Target, a DUF2218 domain-containing protein from Acinetobacter: MSHTSQLIIETDNAEIIVKKLVNHWRHKMEITQQDNVSTIPFSETAHATLEFQATQLIATLHTEQAEDLDRLQNVVLVHLNRMAKQEFADNWQKVTA

Starting binder, a nanobody (VHH): EVQLVESGGGLVQPGGSLRLSCAASGRTDSIKQMAWFRQAPGQEREFVAGINLVLELILYADSVRGRFTNSRDNSKNTLYLQMNSLRAEDTAVYYCAAAKKFTVSGTILPSEIDYWGQGTLVTVSS

This is the structural model for those sequences.
């Protein structure tokens, strides 16, 4: 029914990368930020959280439709790569209930 | 208000090419998704190609994938449809469409379109 996946990126630049991506989308979506977590509401049924830590960026993606999960995994990774100017590994891991 | 003006339609032989343009004007900053639709006589409007401006996704109907290319110029106010390898079944009035919302799927229904152009006729005939 619901689908969740997580991408953990090892980087010392997580905060900068998240800030760049949030600024890229902030005028198109109502992004909320609390502490080190930003929530990106792609739709009423799909959202991502981006959490920055000292050595990690943690992206978590939640969707109600399976095909939206795969599509948005690619969207998020491509945009993170652009913000960081490097290619991170596509290591999305599905989270089982 | 947003106004959409299509151009570039015309008569072309099978196997030929045409480039359609859609110039958007007015309060275009509210537009989050744009698309091309087409309508042949006696048919419903059908989705041809779309661009989700927020997620930067480009989508094509199966019938045109590989032959048509949907793109925007650097100004982001003009949508192009490059149509190659045209066939008789591509004959239709082509409509530019714009919506103030976007879909994650990349497809968009005619009922979800906020603005329509008046259309440009493409005829593929020998």
């Amino acid at each position: 029914m619901s689908h969740t996946s997580q991408l953990i990126i090892e980087t010392d630049n997580a905060e900068i990368i998240v800030k760049k991506l949030v600024n890229h989308w902030r005028h198109k979506m109502e992004i909320t930020q609390q502490d080190n977590v930003s929530t990106i509401p792609f739709s009423e049924t799909a959202h991502a959280t981006l959490e920055f830590q000292a050595t990690q960026l943690i992206a978590t993606l939640h969707t109600e439709q399976a095909e939206d999960l795969d599509r948005l995994q690619n969207v998020v990774l491509v945009h993170l790569n652009r913000m960081a100017k490097q290619e991170f590994a596509d290591n999305w891991q599905k989270v089982t209930a | 208000e947003v106004q959409l003006v299509e151009s570039g339609g015309g008569l072309v032989q099978p196997g030929g090419s045409l480039r359609l343009s859609c110039a958007a004007s007015g309060r275009t900053d509210s537009i989050k998704q744009m698309a091309w639709f087409r309508q042949a006589p006696g048919q419903e409007r059908e989705f041809v190609a779309g661009i989700n401006l927020v997620l930067e996704l480009i989508l094509y109907a199966d019938s045109v994938r590989g032959r048509f290319t949907n793109s925007r110029d650097n100004s982001k106010n003009t949508l192009y449809l490059q149509m190659n390898s045209l066939r008789a079944e591509d004959t239709a009035v082509y409509y530019c469409a714009a919506a103030k919302k976007f879909t994650v799927s990349g497809t968009i229904l005619p009922s979800e379109i906020d603005y329509w152009g008046q259309g440009t006729l493409v005829t593929v005939s020998s």

Residues are numbered sequentially along each chain, without an antibody numbering scheme. The target site comprises helical residues H24, W25, K28, D68, R71, L72, V75, H79 and R82, strand residues F42, S43 and A46, and loop residue M29. The binder meets it through K32 in CDR1, V54, L55, E56 and L57 in CDR2, and F102 and V104 in CDR3.

All structures and binding changes here are computed, not measured. Each trial modifies the baseline, the best design up to that point, initially the starting binder.

## Trial 1: L55E/F102L

Variant L55E/F102L has far lower predicted affinity than the baseline, which is retained. Binder L55 ordinarily packs against target W25, F42 and V75, and binder F102 against target M29 and F42. The variant cannot be placed reliably. A carboxylate among nonpolar groups and the loss of an aromatic ring are both plausible causes.

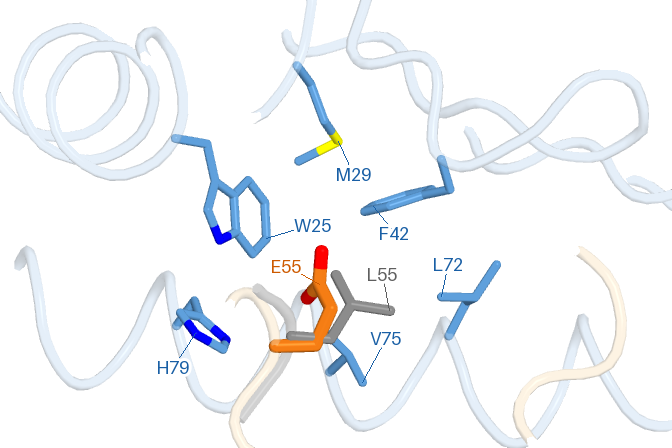
L55E laid onto the baseline pose near target W25, F42 and V75, with the old side chain gray, the new one orange and target residues blue. Dashes in these pictures mark polar contacts in a single prediction; a bond that most other predictions lack is treated as absent in the text.

## Trial 2: I31R/L55F/L57M

Predicted binding with I31R/L55F/L57M worsens, so the baseline stands. Binder position 31 in CDR1 lacks steady contact as either residue. F55 keeps target F42 and V75 but trades W25 for L72, while M57 keeps target R71 and loses V75. The altered packing may outweigh a new backbone hydrogen bond from binder V104 to target R71.

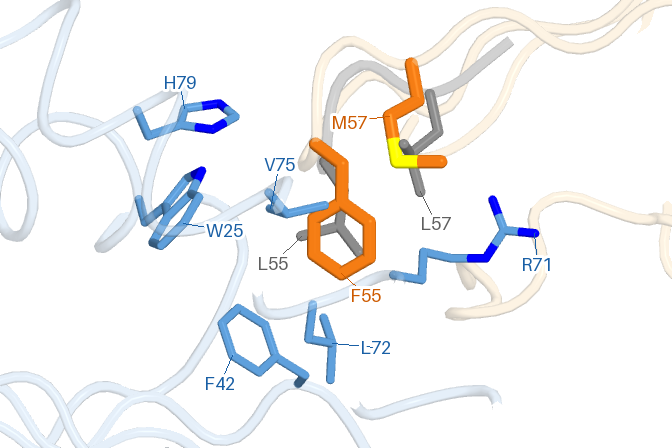
L55F/L57M with target W25, F42, R71, L72 and V75.

## Trial 3: D29E/F102D

In the model, D29E/F102D renders the binder far less sticky toward the target and is discarded. Binder D29 in CDR1 only grazes target K28, whereas F102 rests on target M29 and F42. No dependable pose emerges. The likelier culprit is D102, whose charge would be poorly solvated beside these nonpolar residues.

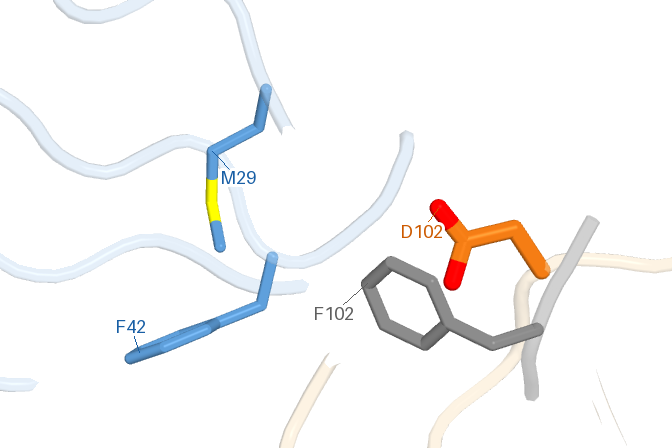
F102D with target M29 and F42.

## Trial 4: L55N/V104E

Variant L55N/V104E falls far below the baseline in predicted affinity and is dropped. Binder V104 normally packs against target F42, D68 and L72. Although the new contacts are uncertain, E104 could be repelled by D68, and N55 would bring a polar amide to the hydrophobic surface that leucine covers.

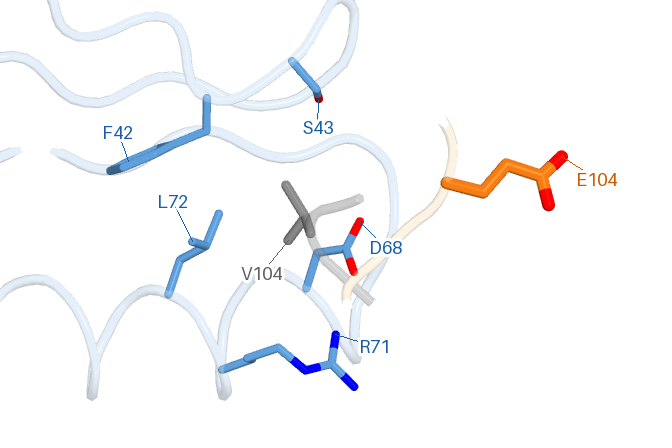
V104E laid onto the baseline pose near target F42, D68 and L72.

## Trial 5: K32Y/V54K/V104S

Computed binding with K32Y/V54K/V104S worsens sharply, and none is kept. In the baseline, binder K32 hydrogen-bonds to the backbone of target K28, and binder V54 packs on K28 while making a backbone hydrogen bond with target W25. The variant has no trustworthy pose. K54 may repel target K28, and S104 offers little nonpolar surface to target F42 and L72.

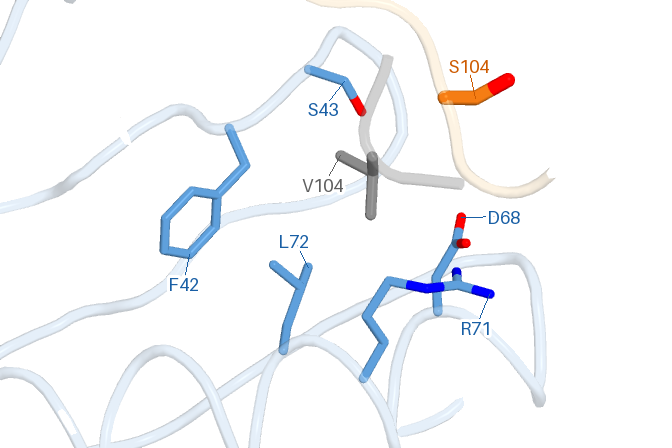
V104S laid onto the baseline pose near target F42, D68 and L72.

## Trial 6: V54W/F102V

V54W/F102V is predicted to make the binder much less sticky and is set aside. The model finds no convincing arrangement. Tryptophan may be too bulky for valine's place beside target W25 and K28, while V102 may be too short to reach target M29 and F42.

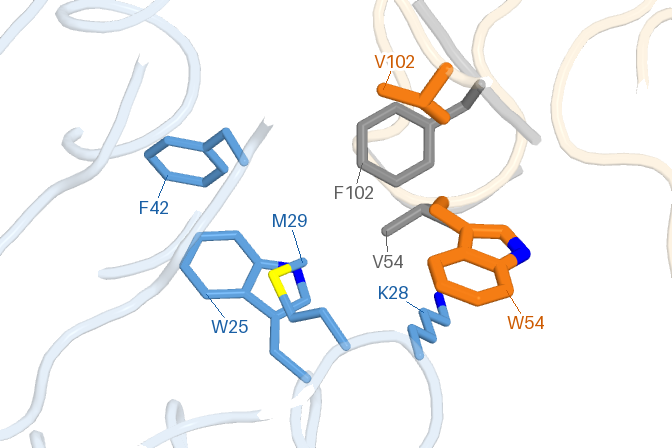
V54W/F102V with target W25, K28, M29 and F42.

## Trial 7: E56S/L57V

Variant E56S/L57V has lower predicted affinity, leaving the baseline unchanged. Binder E56 forms a salt bridge with target R82, whereas S56 merely brushes target H79. Binder L57 packs against target R71 and V75, but V57 scarcely reaches V75. Both side chains become shorter, and the lost charge pair and packing probably share responsibility.

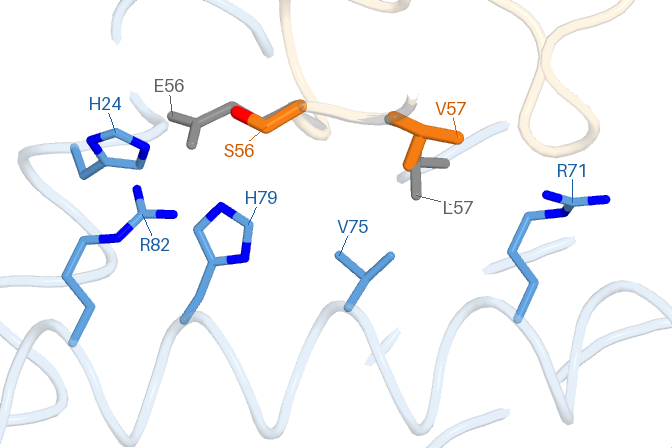
E56S/L57V with target R71, V75, H79 and R82.

## Trial 8: D29G/S105T

Modelled binding with D29G/S105T deteriorates greatly, and the pair is rejected. Binder G29 loses the marginal contact with target K28, and T105 in CDR3 skims target D68 and R71 just as serine does. Elsewhere, binder V104 gains a backbone hydrogen bond to target R71, but target W25 loses both its hydrogen bond with V54 and its packing with L55. These indirect losses may explain the decline.

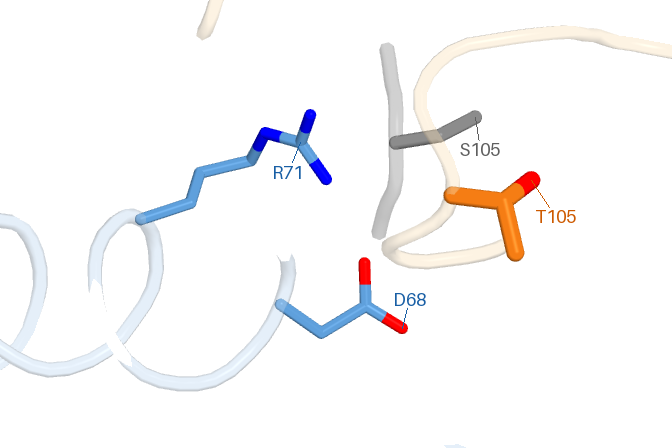
S105T with target D68 and R71.

## Trial 9: V54L/F102I

V54L/F102I leaves the binder far less sticky in the prediction and is not adopted. Both positions remain hydrophobic, yet no reliable pose results. This suggests that shape matters, either at binder position 54 against target W25 and K28 or at position 102 against target M29 and F42.

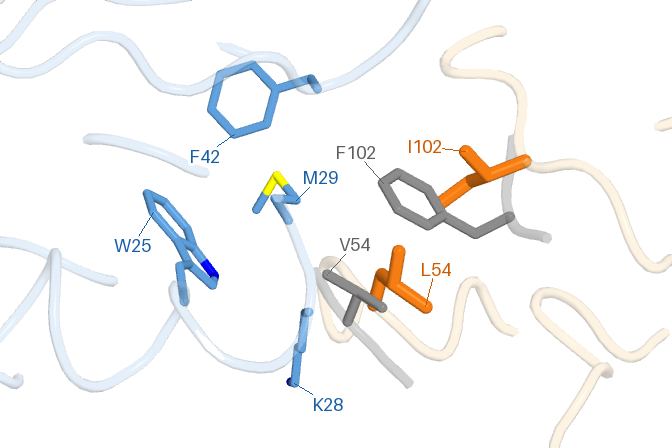
V54L/F102I with target W25, K28, M29 and F42.

## Trial 10: Q33M/V104I

Variant Q33M/V104I has higher predicted affinity and becomes the baseline. Binder position 33 in CDR1 makes no steady contact before or after. I104 keeps target D68 and L72, gives up F42 and gains a backbone hydrogen bond to R71. Isoleucine preserves valine's β-branched, nonpolar character, which may suit this spot, but an indirect contribution from M33 cannot be excluded.

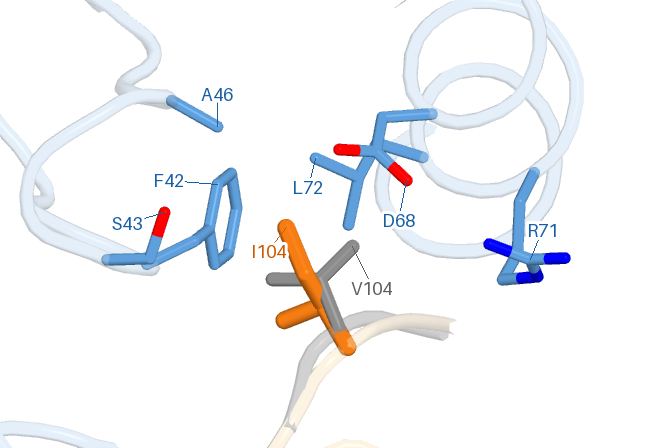
V104I with target F42, D68, R71 and L72.

## Trial 11: E56T/F102A

Predicted binding with E56T/F102A worsens greatly, and the baseline is kept. The variant's position on the target is unresolved. Binder T56 lacks the charge to pair with target R82, and A102 removes the ring that, in this baseline, packs on target M29.

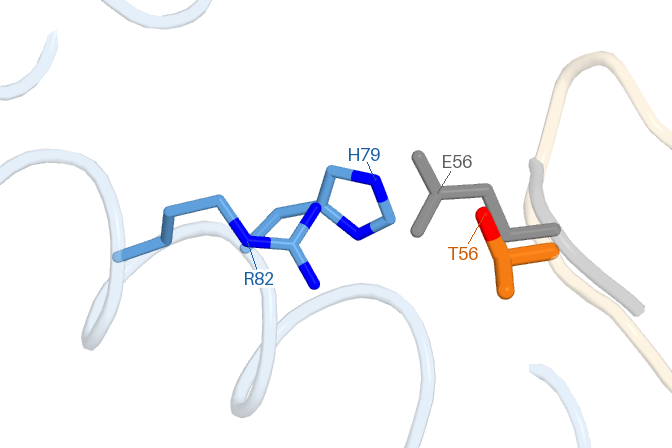
E56T with target H79 and R82.

## Trial 12: L55F/E56M/I104L

In the model, L55F/E56M/I104L renders the binder much less sticky, and all are discarded. No credible pose is obtained. Binder M56 cannot form the salt bridge to target R82, F55 adds bulk near target W25 and V75, and L104 shifts the branch point beside target L72. L55F allows a pose in trial 2, so it is probably not the sole cause.

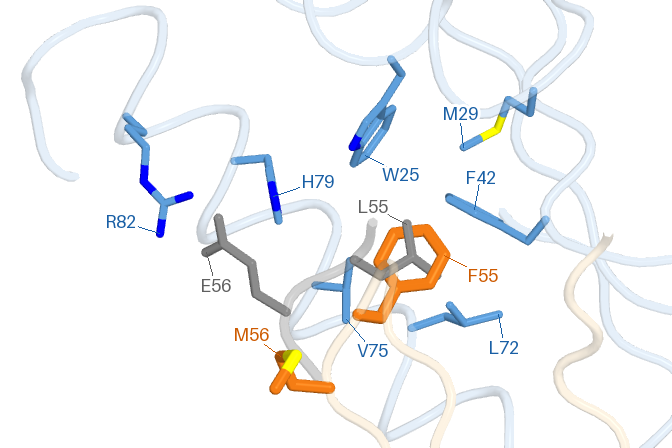
L55F/E56M with target W25, F42, V75 and R82.

## Trial 13: L55H/F102Y

Variant L55H/F102Y has far lower predicted affinity and is not carried forward. Its contacts cannot be assigned with confidence. Binder H55 would place a polar ring among target W25, F42 and V75, and Y102 adds a hydroxyl near target M29. Either could incur a cost if buried without a hydrogen-bond partner.

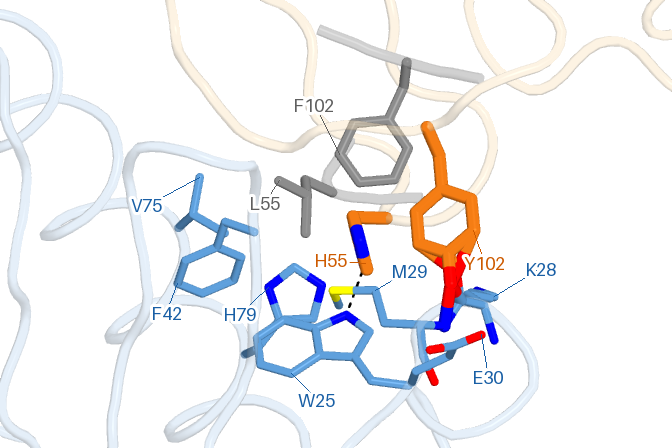
L55H/F102Y with target W25, M29, F42 and V75.

## Trial 14: L57D/F102T/S105Y

Computed binding with L57D/F102T/S105Y worsens steeply, so the baseline remains. Again the pose is uncertain. Binder D57 and T102 replace hydrophobic contacts to target V75 and M29, respectively, with smaller polar groups. Y105 may also crowd target D68 and R71, which serine only grazes.

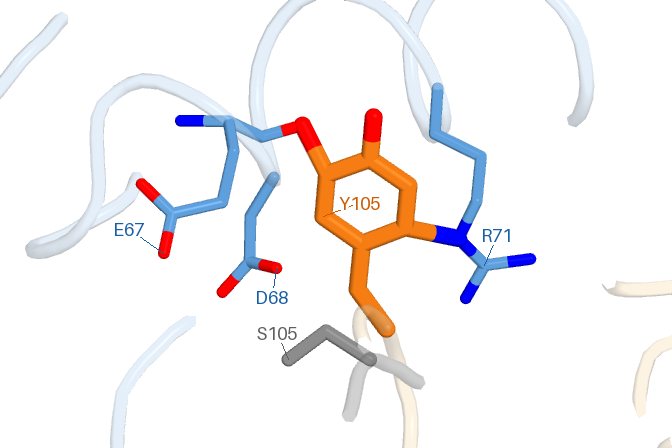
S105Y with target E67, D68 and R71.

## Trial 15: D29S/I104V/S105G

D29S/I104V/S105G is predicted to make the binder stickier and gives the new baseline, which still carries M33. The restored binder V104 keeps target L72 and the backbone hydrogen bond to R71, while exchanging D68 for F42 and S43. Binder S29 loses the faint contact with target K28, G105 still skims D68 and R71, and L55 no longer packs on target W25. Glycine may help CDR3 settle toward the target strand, although no substitution is tested alone.

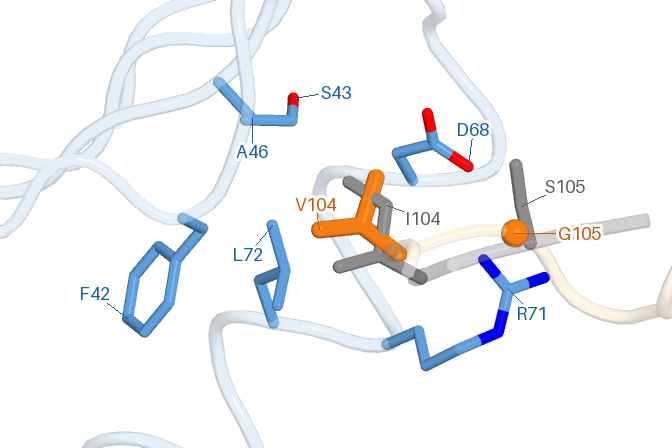
I104V/S105G with target F42, S43, D68, R71 and L72.

## Trial 16: K32M/I113L

Variant K32M/I113L has higher predicted affinity and is adopted. Binder K32 by now makes only slight contact with target K28, whereas M32 packs against it. Methionine plausibly removes like-charge repulsion while fitting along the lysine's aliphatic stem. Binder position 113 in CDR3 has no steady contact as either residue, so any contribution is probably indirect.

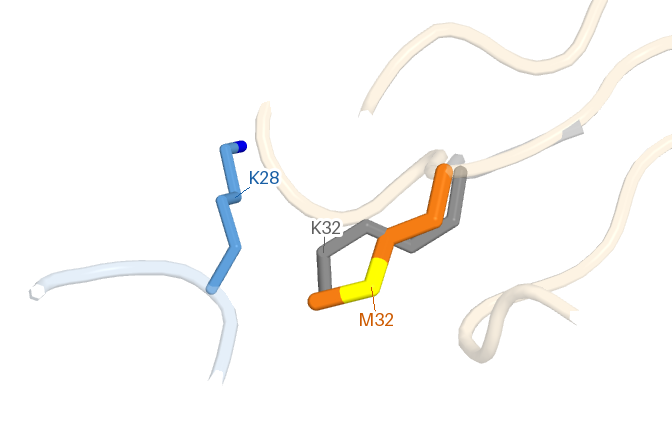
K32M with target K28.

## Final design and target preferences

The best design overall is that of trial 16: EVQLVESGGGLVQPGGSLRLSCAASGRTSSIMMMAWFRQAPGQEREFVAGINLVLELILYADSVRGRFTNSRDNSKNTLYLQMNSLRAEDTAVYYCAAAKKFTVGGTILPSELDYWGQGTLVTVSS

It carries D29S/K32M/Q33M/S105G/I113L, has a confidently modelled interface, and is predicted to bind far better than the starting binder.

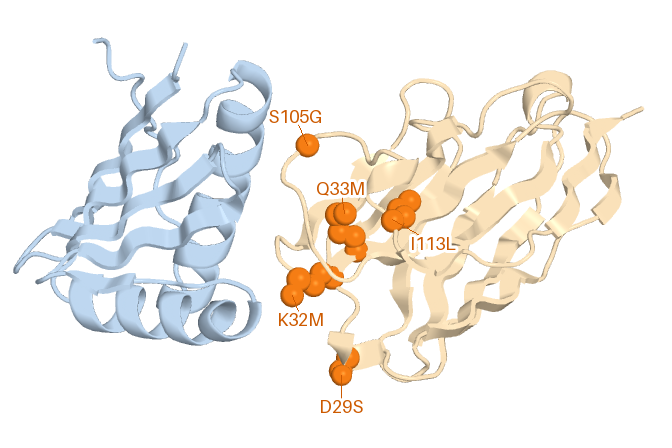
The whole final complex, with the target pale blue, the binder pale orange and side chains that differ from the start as orange spheres.

The predictions favor a closely fitted hydrophobic core: binder L55 on target F42 and V75, L57 on R71 and V75, and F102 on M29 and F42. Binder position 104 suits a β-branched nonpolar residue, with valine packing on target F42, S43 and L72 and its backbone bonding to R71. Around this core, they favor compact V54 against target K28 with its backbone bond to W25, neutral M32 alongside K28, and acidic E56 paired with target R82 and resting on H79. A small residue appears preferable at binder position 105.

Because substitutions are always combined, individual preferences remain inferences. The predictions disfavor charged or polar residues in the core, larger residues at binder position 54, loss of the acid at 56, and any tested replacement of L55, L57 or F102, even a conservative one.